User: The target is a DRTGG domain-containing protein from Bacillota, possibly just one domain of it.

Target sequence: MTLREIQSCLEAQVCCCEDSLDRKVCSGCGADLMSDVLAFVKDDTLLLSGMNNTHVVRTAEMLDVPCIVMVRGKVPHEDVLEMAREAGVVIMYTQLSMFTACGILYEKGLRGCAPAESGGSHG

Starting minibinder, 69 residues: SPGDPYYIPPPDMDRAFEIAEELAGLVPRDISLAEAMEAARRFLREHGIDLSEHTIEVIGLLILRMLAR

Predicted starting complex, target first:
């Protein structure tokens, strides 16, 4: 799925890095604990979260997460957006709950984090 | 919120990143999560720092991610 398709499915407002909406994600992860993000999120994973702080962006950058979706209408704070712009991380927000947002994306074929190296032929 | 018995306080991320960066340069690249968390506990004891178990787990996971890069 592209980030543009995700924005459309979730009726989300893009807040930064809108030039990157053609970037693709291979999996999705919804998490509200930093330890769960660090334990389960892989590269090219869409992160859905209610965490609205700069540490989520710093972690997303480290993990090569292309996009964060803020759920429950949480508008990202300006310091979060500044860090996201510098990191090249797309941030969008949706009024949807975590469960509903994840459910919509699952219906569109997005799945949980893929196993590491499972698609090694993609290179 | 603080006061709810099911509340998990947010980790001290600024300290966690700092400690993880330092320890990632000092530990084996094949370190386990349990070993990384123990290295973090030792560091905290040596420096008189008191952090939550959730923050210690975050430090351990950060070490593993930094070494994998």
């Amino acid at each position: 799925m592209t980030l543009r398709e995700i924005q459309s499915c979730l009726e989300a407002q893009v807040c930064c890095c809108e030039d990157s909406l053609d970037r693709k994600v291979c999996s999705g992860c919804g998490a509200d604990l930093m330890s769960d993000v660090l334990a389960f999120v892989k590269d090219d994973t869409l992160l859905l979260s209610g965490m609205n702080n700069t540490h989520v962006v710093r972690t997303a950058e480290m993990l090569d997460v292309p996009c964060i979706v803020m759920v429950r209408g949480k508008v990202p704070h300006e310091d979060v957006l500044e860090m996201a712009r510098e990191a090249g991380v797309v941030i969008m927000y949706t009024q949807l709950s975590m469960f509903t947002a994840c459910g919509i994306l699952y219906e569109k074929g997005l799945r949980g984090c893929a196993p590491a190296e499972s698609g090694g032929s993609h290179g | 919120s603080p006061g709810d018995p099911y509340y998990i306080p947010p980790p001290d991320m600024d300290r966690a990143f700092e400690i993880a960066e330092e320890l990632a340069g000092l530990v084996p690249r094949d370190i386990s999560l349990a070993e990384a968390m123990e290295a973090a506990r030792r560091f905290l004891r040596e420096h008189g720092i008191d952090l939550s178990e959730h923050t210690i787990e975050v430090i351990g996971l950060l070490i593993l991610r930094m070494l994998a890069r």

Where is the site?

Advisor: It spans two largely helical stretches of the target, Leu33 to Lys42 and His55 to Leu63, which face the binder's first and third helices. Every structure and change in binding here is computed rather than measured. Each round mutates the parent, meaning the best design so far, and is compared with it.

User: Does the binder's Ile8 to Glu favour or disfavour binding?

Advisor: It is predicted to do neither. Position 8 lies in a loop, and neither side chain makes lasting contact with the target. The starting design remains the parent.

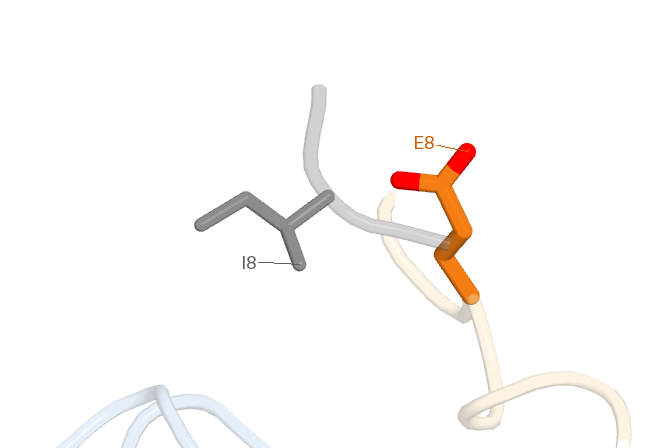
Ile8 to Glu, with the old binder overlaid on the new pose and no target residue near enough to draw; close-ups show old side chains in gray, new ones in orange and target residues in blue. Throughout, dashed lines are the polar contacts of just the one model drawn; the text follows the consensus of the predictions, so the two can differ.

User: Suppose Met66 goes to Leu. What happens?

Advisor: Predicted binding stays put. In helix 3, Leu66 rests against the target's Met62, which the methionine only grazed, but the binder's Arg65 loses its contact with that residue. The two changes may cancel, and Met66 stays.

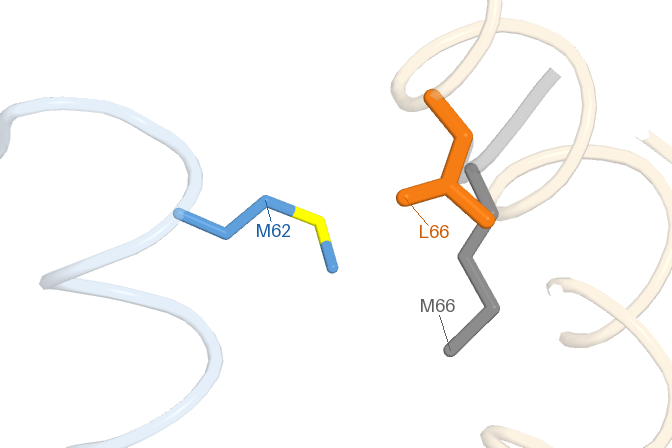
Met66 to Leu, with the target's Met62.

User: Is binding better after Pro9 to Ser?

Advisor: Better, yes, by prediction. Neither residue holds the target from this loop position, but other contacts shift. The binder's Tyr6 now lies against the target's Leu33, while Asp14 hydrogen-bonds to the target's His55 and Phe17 packs against it. Arg65 loses contact with the target's Met62. Removing a rigid proline may let the loop and helix 1 settle differently. Ser9 joins the parent.

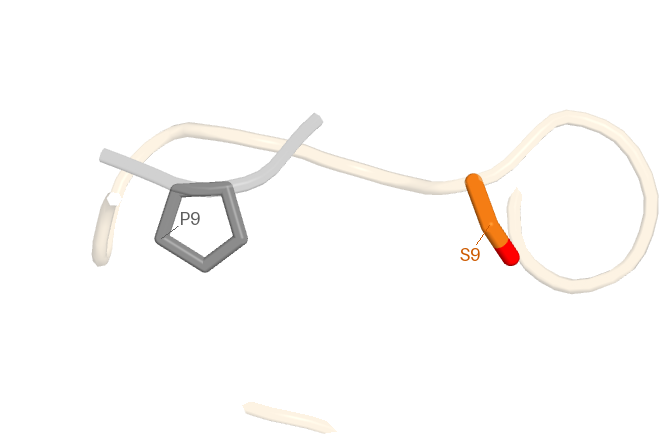
Pro9 to Ser, with the old binder overlaid on the new pose and no target residue within drawing range.

User: What's the verdict on Met13 to Arg?

Advisor: Strongly unfavourable: predicted binding is much weaker. Met13, in helix 1, lies against the target's His55, whereas the mutant has no reliable modelled pose. A charged group probably suits this snug contact poorly. The parent stands.

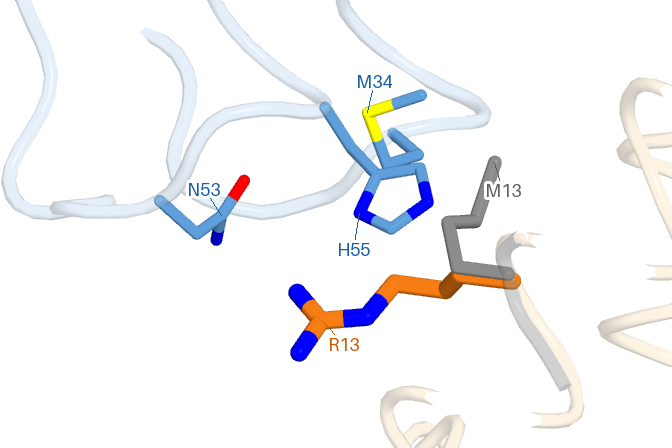
Met13 to Arg, with the target's Met34, Asn53 and His55.

User: Does His54 to Glu weaken the interaction?

Advisor: No, the modelled interaction tightens. In the parent, this helix 3 histidine only brushes the target's Ser35. Glutamate forms a hydrogen bond with it, and a carboxylate is a good partner for a serine hydroxyl. Glu54 is carried forward.

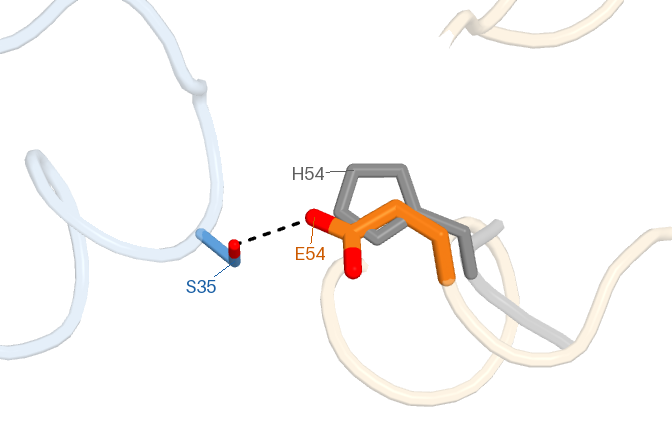
His54 to Glu, with the target's Ser35.

User: Comment on whether Arg69 to Lys favours binding.

Advisor: It makes no real predicted difference. At the binder's tip, arginine skims the target's Met62, while lysine hydrogen-bonds to that residue's backbone. A bond from a mobile chain end may be worth little. The parent is unchanged.

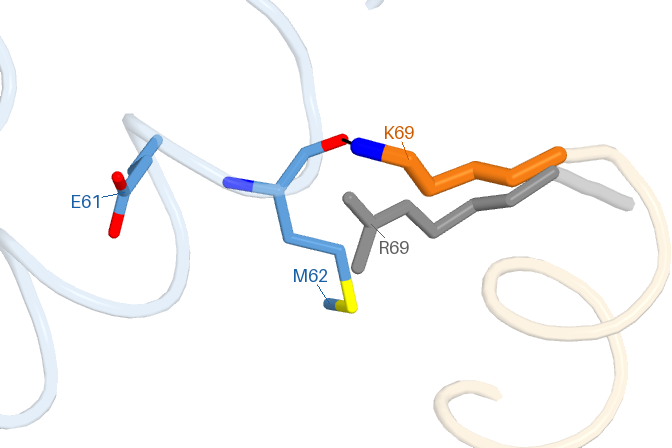
Arg69 to Lys, with the target's Glu61 and Met62.

User: What happens with Asp14 to Gly and Phe17 to Ile together?

Advisor: Predicted binding decreases sharply. In the parent, Asp14 hydrogen-bonds to the target's His55, and Phe17 packs against His55 and Arg58. The mutant cannot be placed with confidence. It lacks both the carboxylate and the ring, and glycine may loosen helix 1, but the blame cannot be divided. Neither mutation is kept.

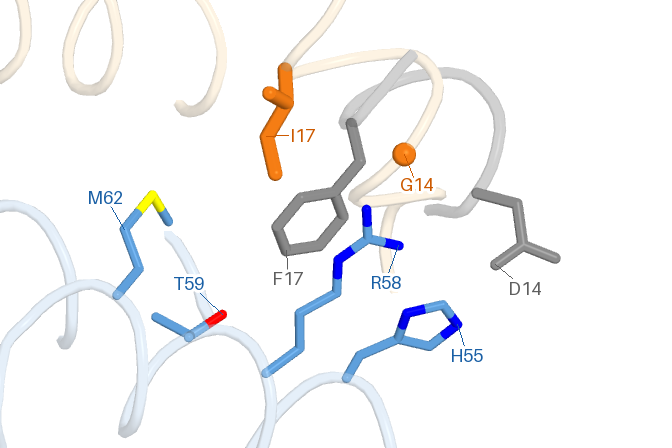
Asp14 to Gly and Phe17 to Ile, with the target's His55, Arg58, Thr59 and Met62.

User: Is binding better after Glu57 to Leu plus Arg69 to Lys?

Advisor: Yes, it is predicted to be better. Leu57, in helix 3, packs against the target's Ser35 as the glutamate did, and Lys69 only skims the target's Met62, like the arginine. Since Lys69 alone changed little, Leu57 is the likelier cause. The contacts don't show why, though leucine is easier to bury than a charge. Both enter the parent.

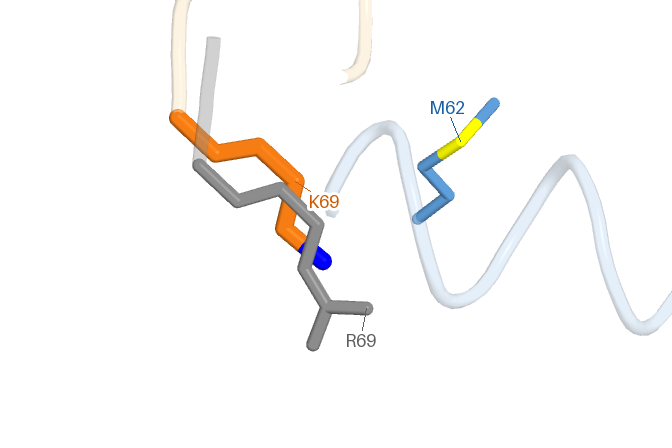
Arg69 to Lys, with the target's Met62.

User: And the verdict on Glu54 to Val with Leu61 to Glu?

Advisor: Much weaker binding is expected. Valine cannot keep the hydrogen bond to the target's Ser35. Leu61, in helix 3, covers the target's Ser35, Leu38 and Ala39; glutamate loses Ala39 and brings a charge against nonpolar Leu38. Either could hurt, and both are dropped.

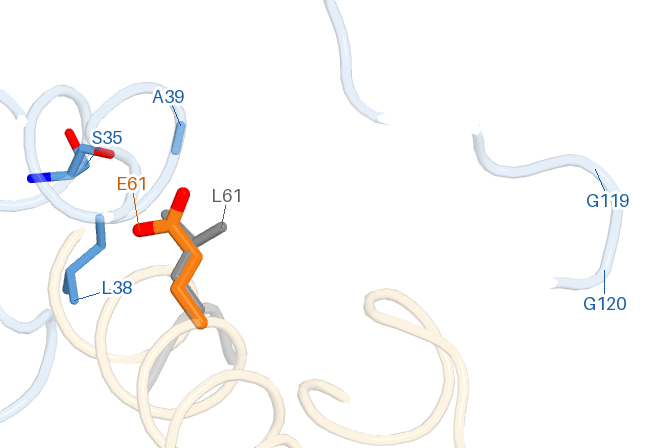
Leu61 to Glu, with target residues including Ser35, Leu38 and Ala39.

User: Does Leu57 to Phe with Leu61 to Ala weaken the interaction?

Advisor: Yes, the prediction is far weaker. Phe57 still lies against the target's Ser35, but Ala61 reaches only Leu38, giving up Ser35 and Ala39. The small side chain plausibly leaves a gap, although the phenylalanine may also contribute. Both leucines stay.

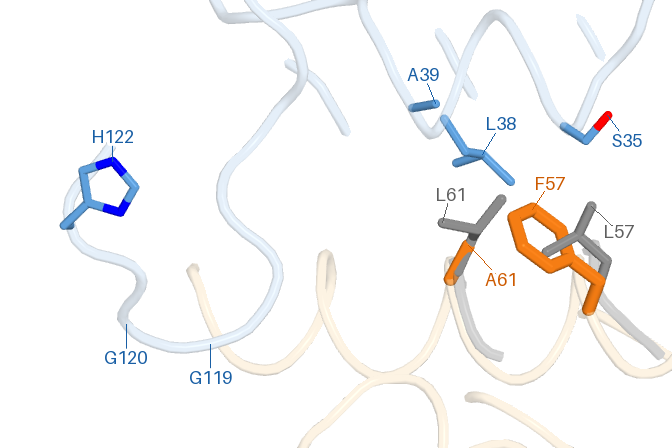
Leu57 to Phe and Leu61 to Ala, with target residues including Ser35, Leu38 and Ala39.

User: Does Asp14 to His favour or disfavour binding?

Advisor: It disfavours predicted binding. The hydrogen bond to the target's His55 gives way to a glancing contact. The backbone of the binder's Pro10 gains a bond to His55, but apparently this does not make up for the carboxylate. Asp14 is retained.

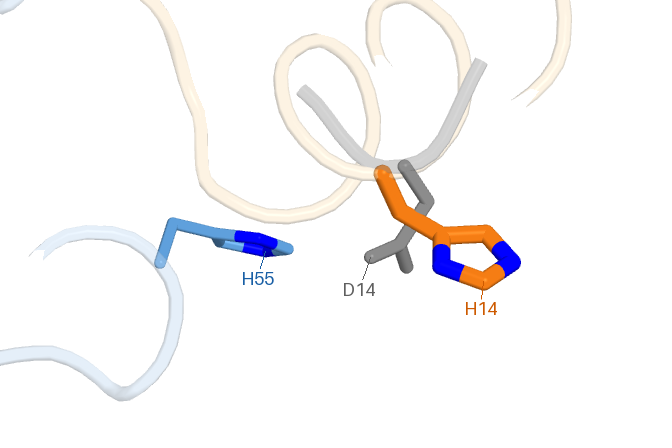
Asp14 to His, with the target's His55.

User: Suppose Tyr6 goes to Glu and Glu54 to Gly. What follows?

Advisor: Modelled binding decreases. Glu6 still meets the target's Leu33 from the loop, though a charged side chain is a less natural partner for leucine than a ring. Gly54 loses the bond to the target's Ser35 and any lasting contact. Their effects can't be separated, and the parent stands.

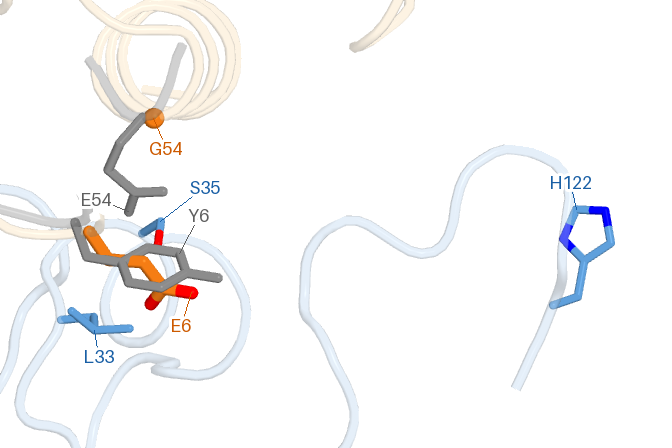
Tyr6 to Glu and Glu54 to Gly, with the target's Leu33, Ser35 and His122.

User: Is binding better after Phe17 to Arg?

Advisor: No, it is predicted to be far worse. The ring that lay against the target's His55 and Arg58 becomes a positive charge close to Arg58, and the binder's Glu21 loses its salt bridge to that arginine. Repulsion is the likely problem, despite a new bond from the binder's Pro10 backbone to His55. Phe17 stays.

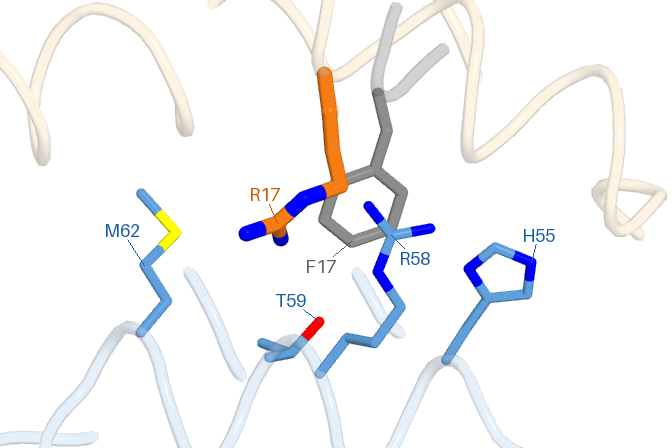
Phe17 to Arg, with the target's His55, Arg58, Thr59 and Met62.

User: What's the verdict on Phe17 to Trp with Glu54 to His?

Advisor: Unfavourable, with weaker computed binding. The larger ring keeps the target's Arg58 and reaches Thr59 and Met62 but leaves His55, and the binder's Met66 loses its packing against Met62. His54 does hydrogen-bond to the target's Ser35 here. Still, histidine fared worse than glutamate earlier, so tryptophan cannot be singled out. Neither is kept.

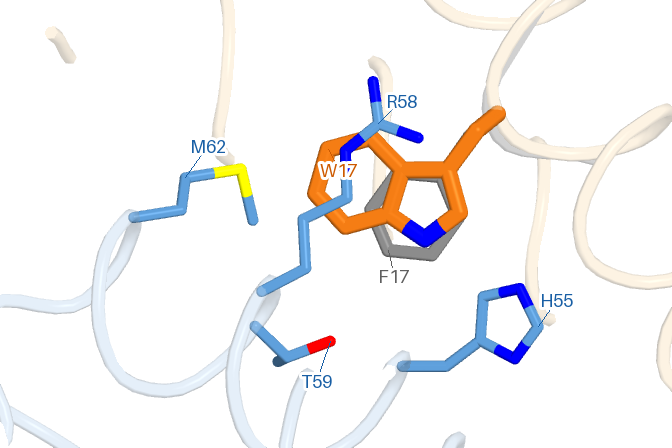
Phe17 to Trp, with the target's His55, Arg58, Thr59 and Met62.

User: Does Glu54 to His with Leu61 to Tyr weaken the interaction?

Advisor: Yes, greatly, in the prediction. His54 again bonds to the target's Ser35, while Tyr61 keeps Leu38 and Ala39 but loses Ser35. The previous round also had His54 and fell less, which suggests that the bulky tyrosine fits poorly, though it isn't tested alone. The parent is unchanged.

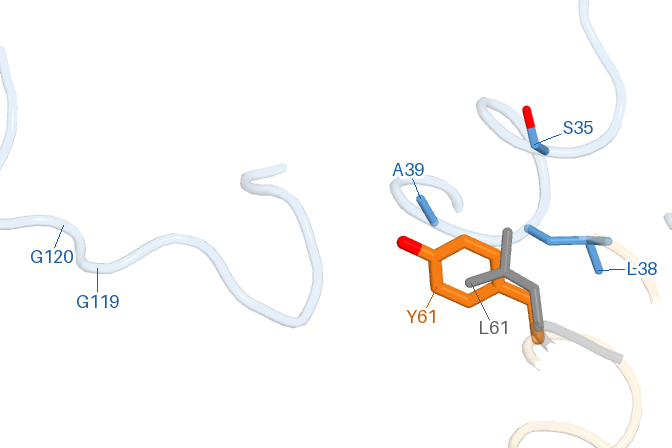
Leu61 to Tyr, with target residues including Ser35, Leu38 and Ala39.

User: Comment on whether the binder's Thr55 to Ile favours binding.

Advisor: It is predicted to disfavour binding. Neither residue makes lasting contact with the target from this helix 3 position, so the contacts offer no explanation. Thr55 stays.

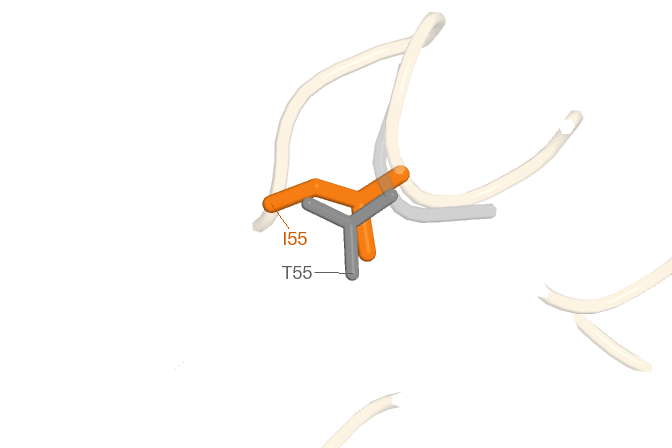
Thr55 to Ile, with no target residue close enough to draw.

User: What happens with the binder's Glu54 to Asp and Leu62 to Asn?

Advisor: Expected binding drops steeply. Asp54 keeps the charge but loses the bond to the target's Ser35, perhaps because it is too short. Leu62, in helix 3, sits against the target's Leu38 and Met62; polar asparagine keeps only Leu38 and seems ill suited to that greasy patch. Either may be responsible, and both are dropped.

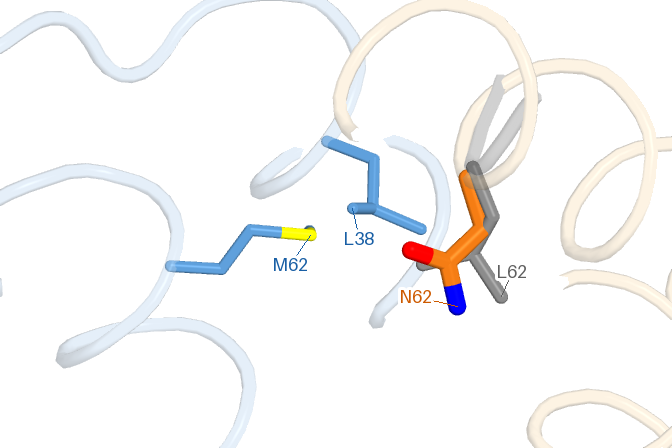
The binder's Leu62 to Asn, with the target's Leu38 and Met62.

User: Is binding better after Pro10 to Leu?

Advisor: No, the prediction is worse. Pro10, in helix 1, just brushes the target's His55. Leucine adds packing against the target's Asn53 and a backbone hydrogen bond to His55, so the contacts don't account for the loss. Proline may help shape the start of the helix, and it stays.

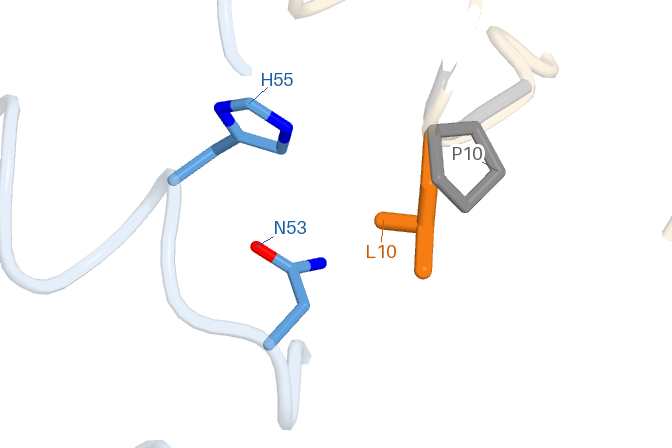
Pro10 to Leu, with the target's Asn53 and His55.

User: What's the verdict on Phe17 to Tyr with Leu57 to Asn?

Advisor: Unfavourable: predicted binding weakens. Tyr17 keeps the target's Arg58 and hydrogen-bonds to the side chain and backbone of Thr59, but leaves His55. Asn57 only grazes the target's Ser35, where leucine packed. The new bonds apparently don't repay the lost packing, though neither mutation is isolated. The parent stands.

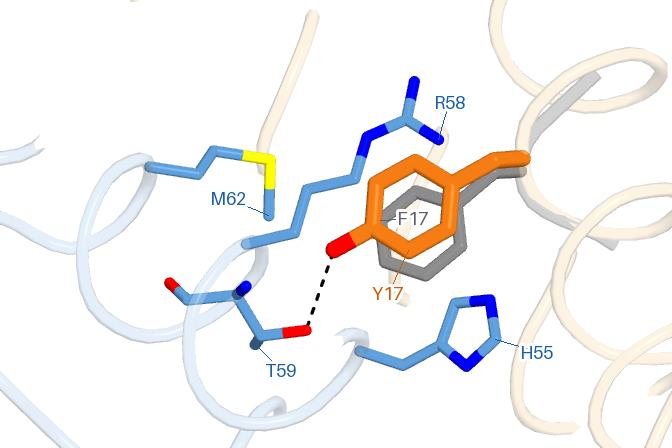
Phe17 to Tyr, with the target's His55, Arg58, Thr59 and Met62.

User: Which design is best overall?

Advisor: The one carrying Pro9 to Ser, His54 to Glu, Glu57 to Leu and Arg69 to Lys. It is predicted to bind far better than the starting design, with a confidently modelled interface.

Final sequence: SPGDPYYISPPDMDRAFEIAEELAGLVPRDISLAEAMEAARRFLREHGIDLSEETILVIGLLILRMLAK

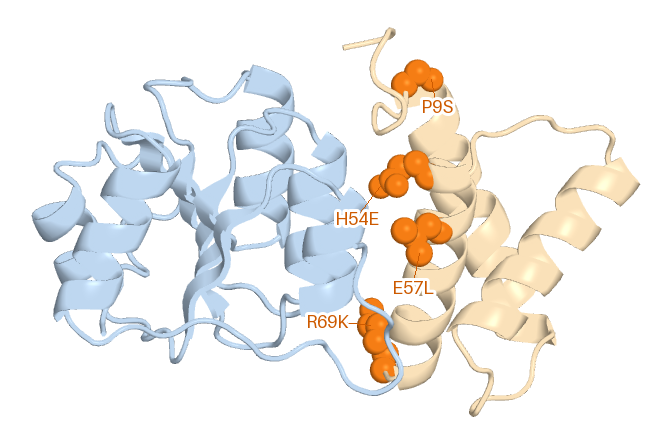
The final complex, with the target pale blue, the binder pale orange and side chains that differ from the start as orange spheres.

User: What does this target want from a binder?

Advisor: On helix 3, the predictions favour nonpolar packing with polar bonds at either end. The binder's Leu57, Val58, Leu61 and Leu62 together cover the target's Met34, Ser35, Leu38, Ala39 and Met62, with Met66 also against Met62. At one end, Glu54 bonds to the target's Ser35. At the other, Arg65 bonds to the backbone of the target's Leu38 and Val41. Val58 and Arg65 were never varied.

On helix 1, they favour Met13 against the target's Met34 and His55, Asp14 bonding to His55, and Phe17 across His55 and Arg58, with Glu21 forming a salt bridge to Arg58. In the preceding loop, serine does better than proline at 9, and Tyr6 rests on the target's Leu33.

The predictions argue against arginine at the binder's 13 or 17, histidine at 14, leucine at 10 and isoleucine at 55. Designs with a charged, tiny or bulky residue at 61, or asparagine at 62, fare much worse, though each also carries another mutation. Extra contacts alone are no reason to expect tighter binding.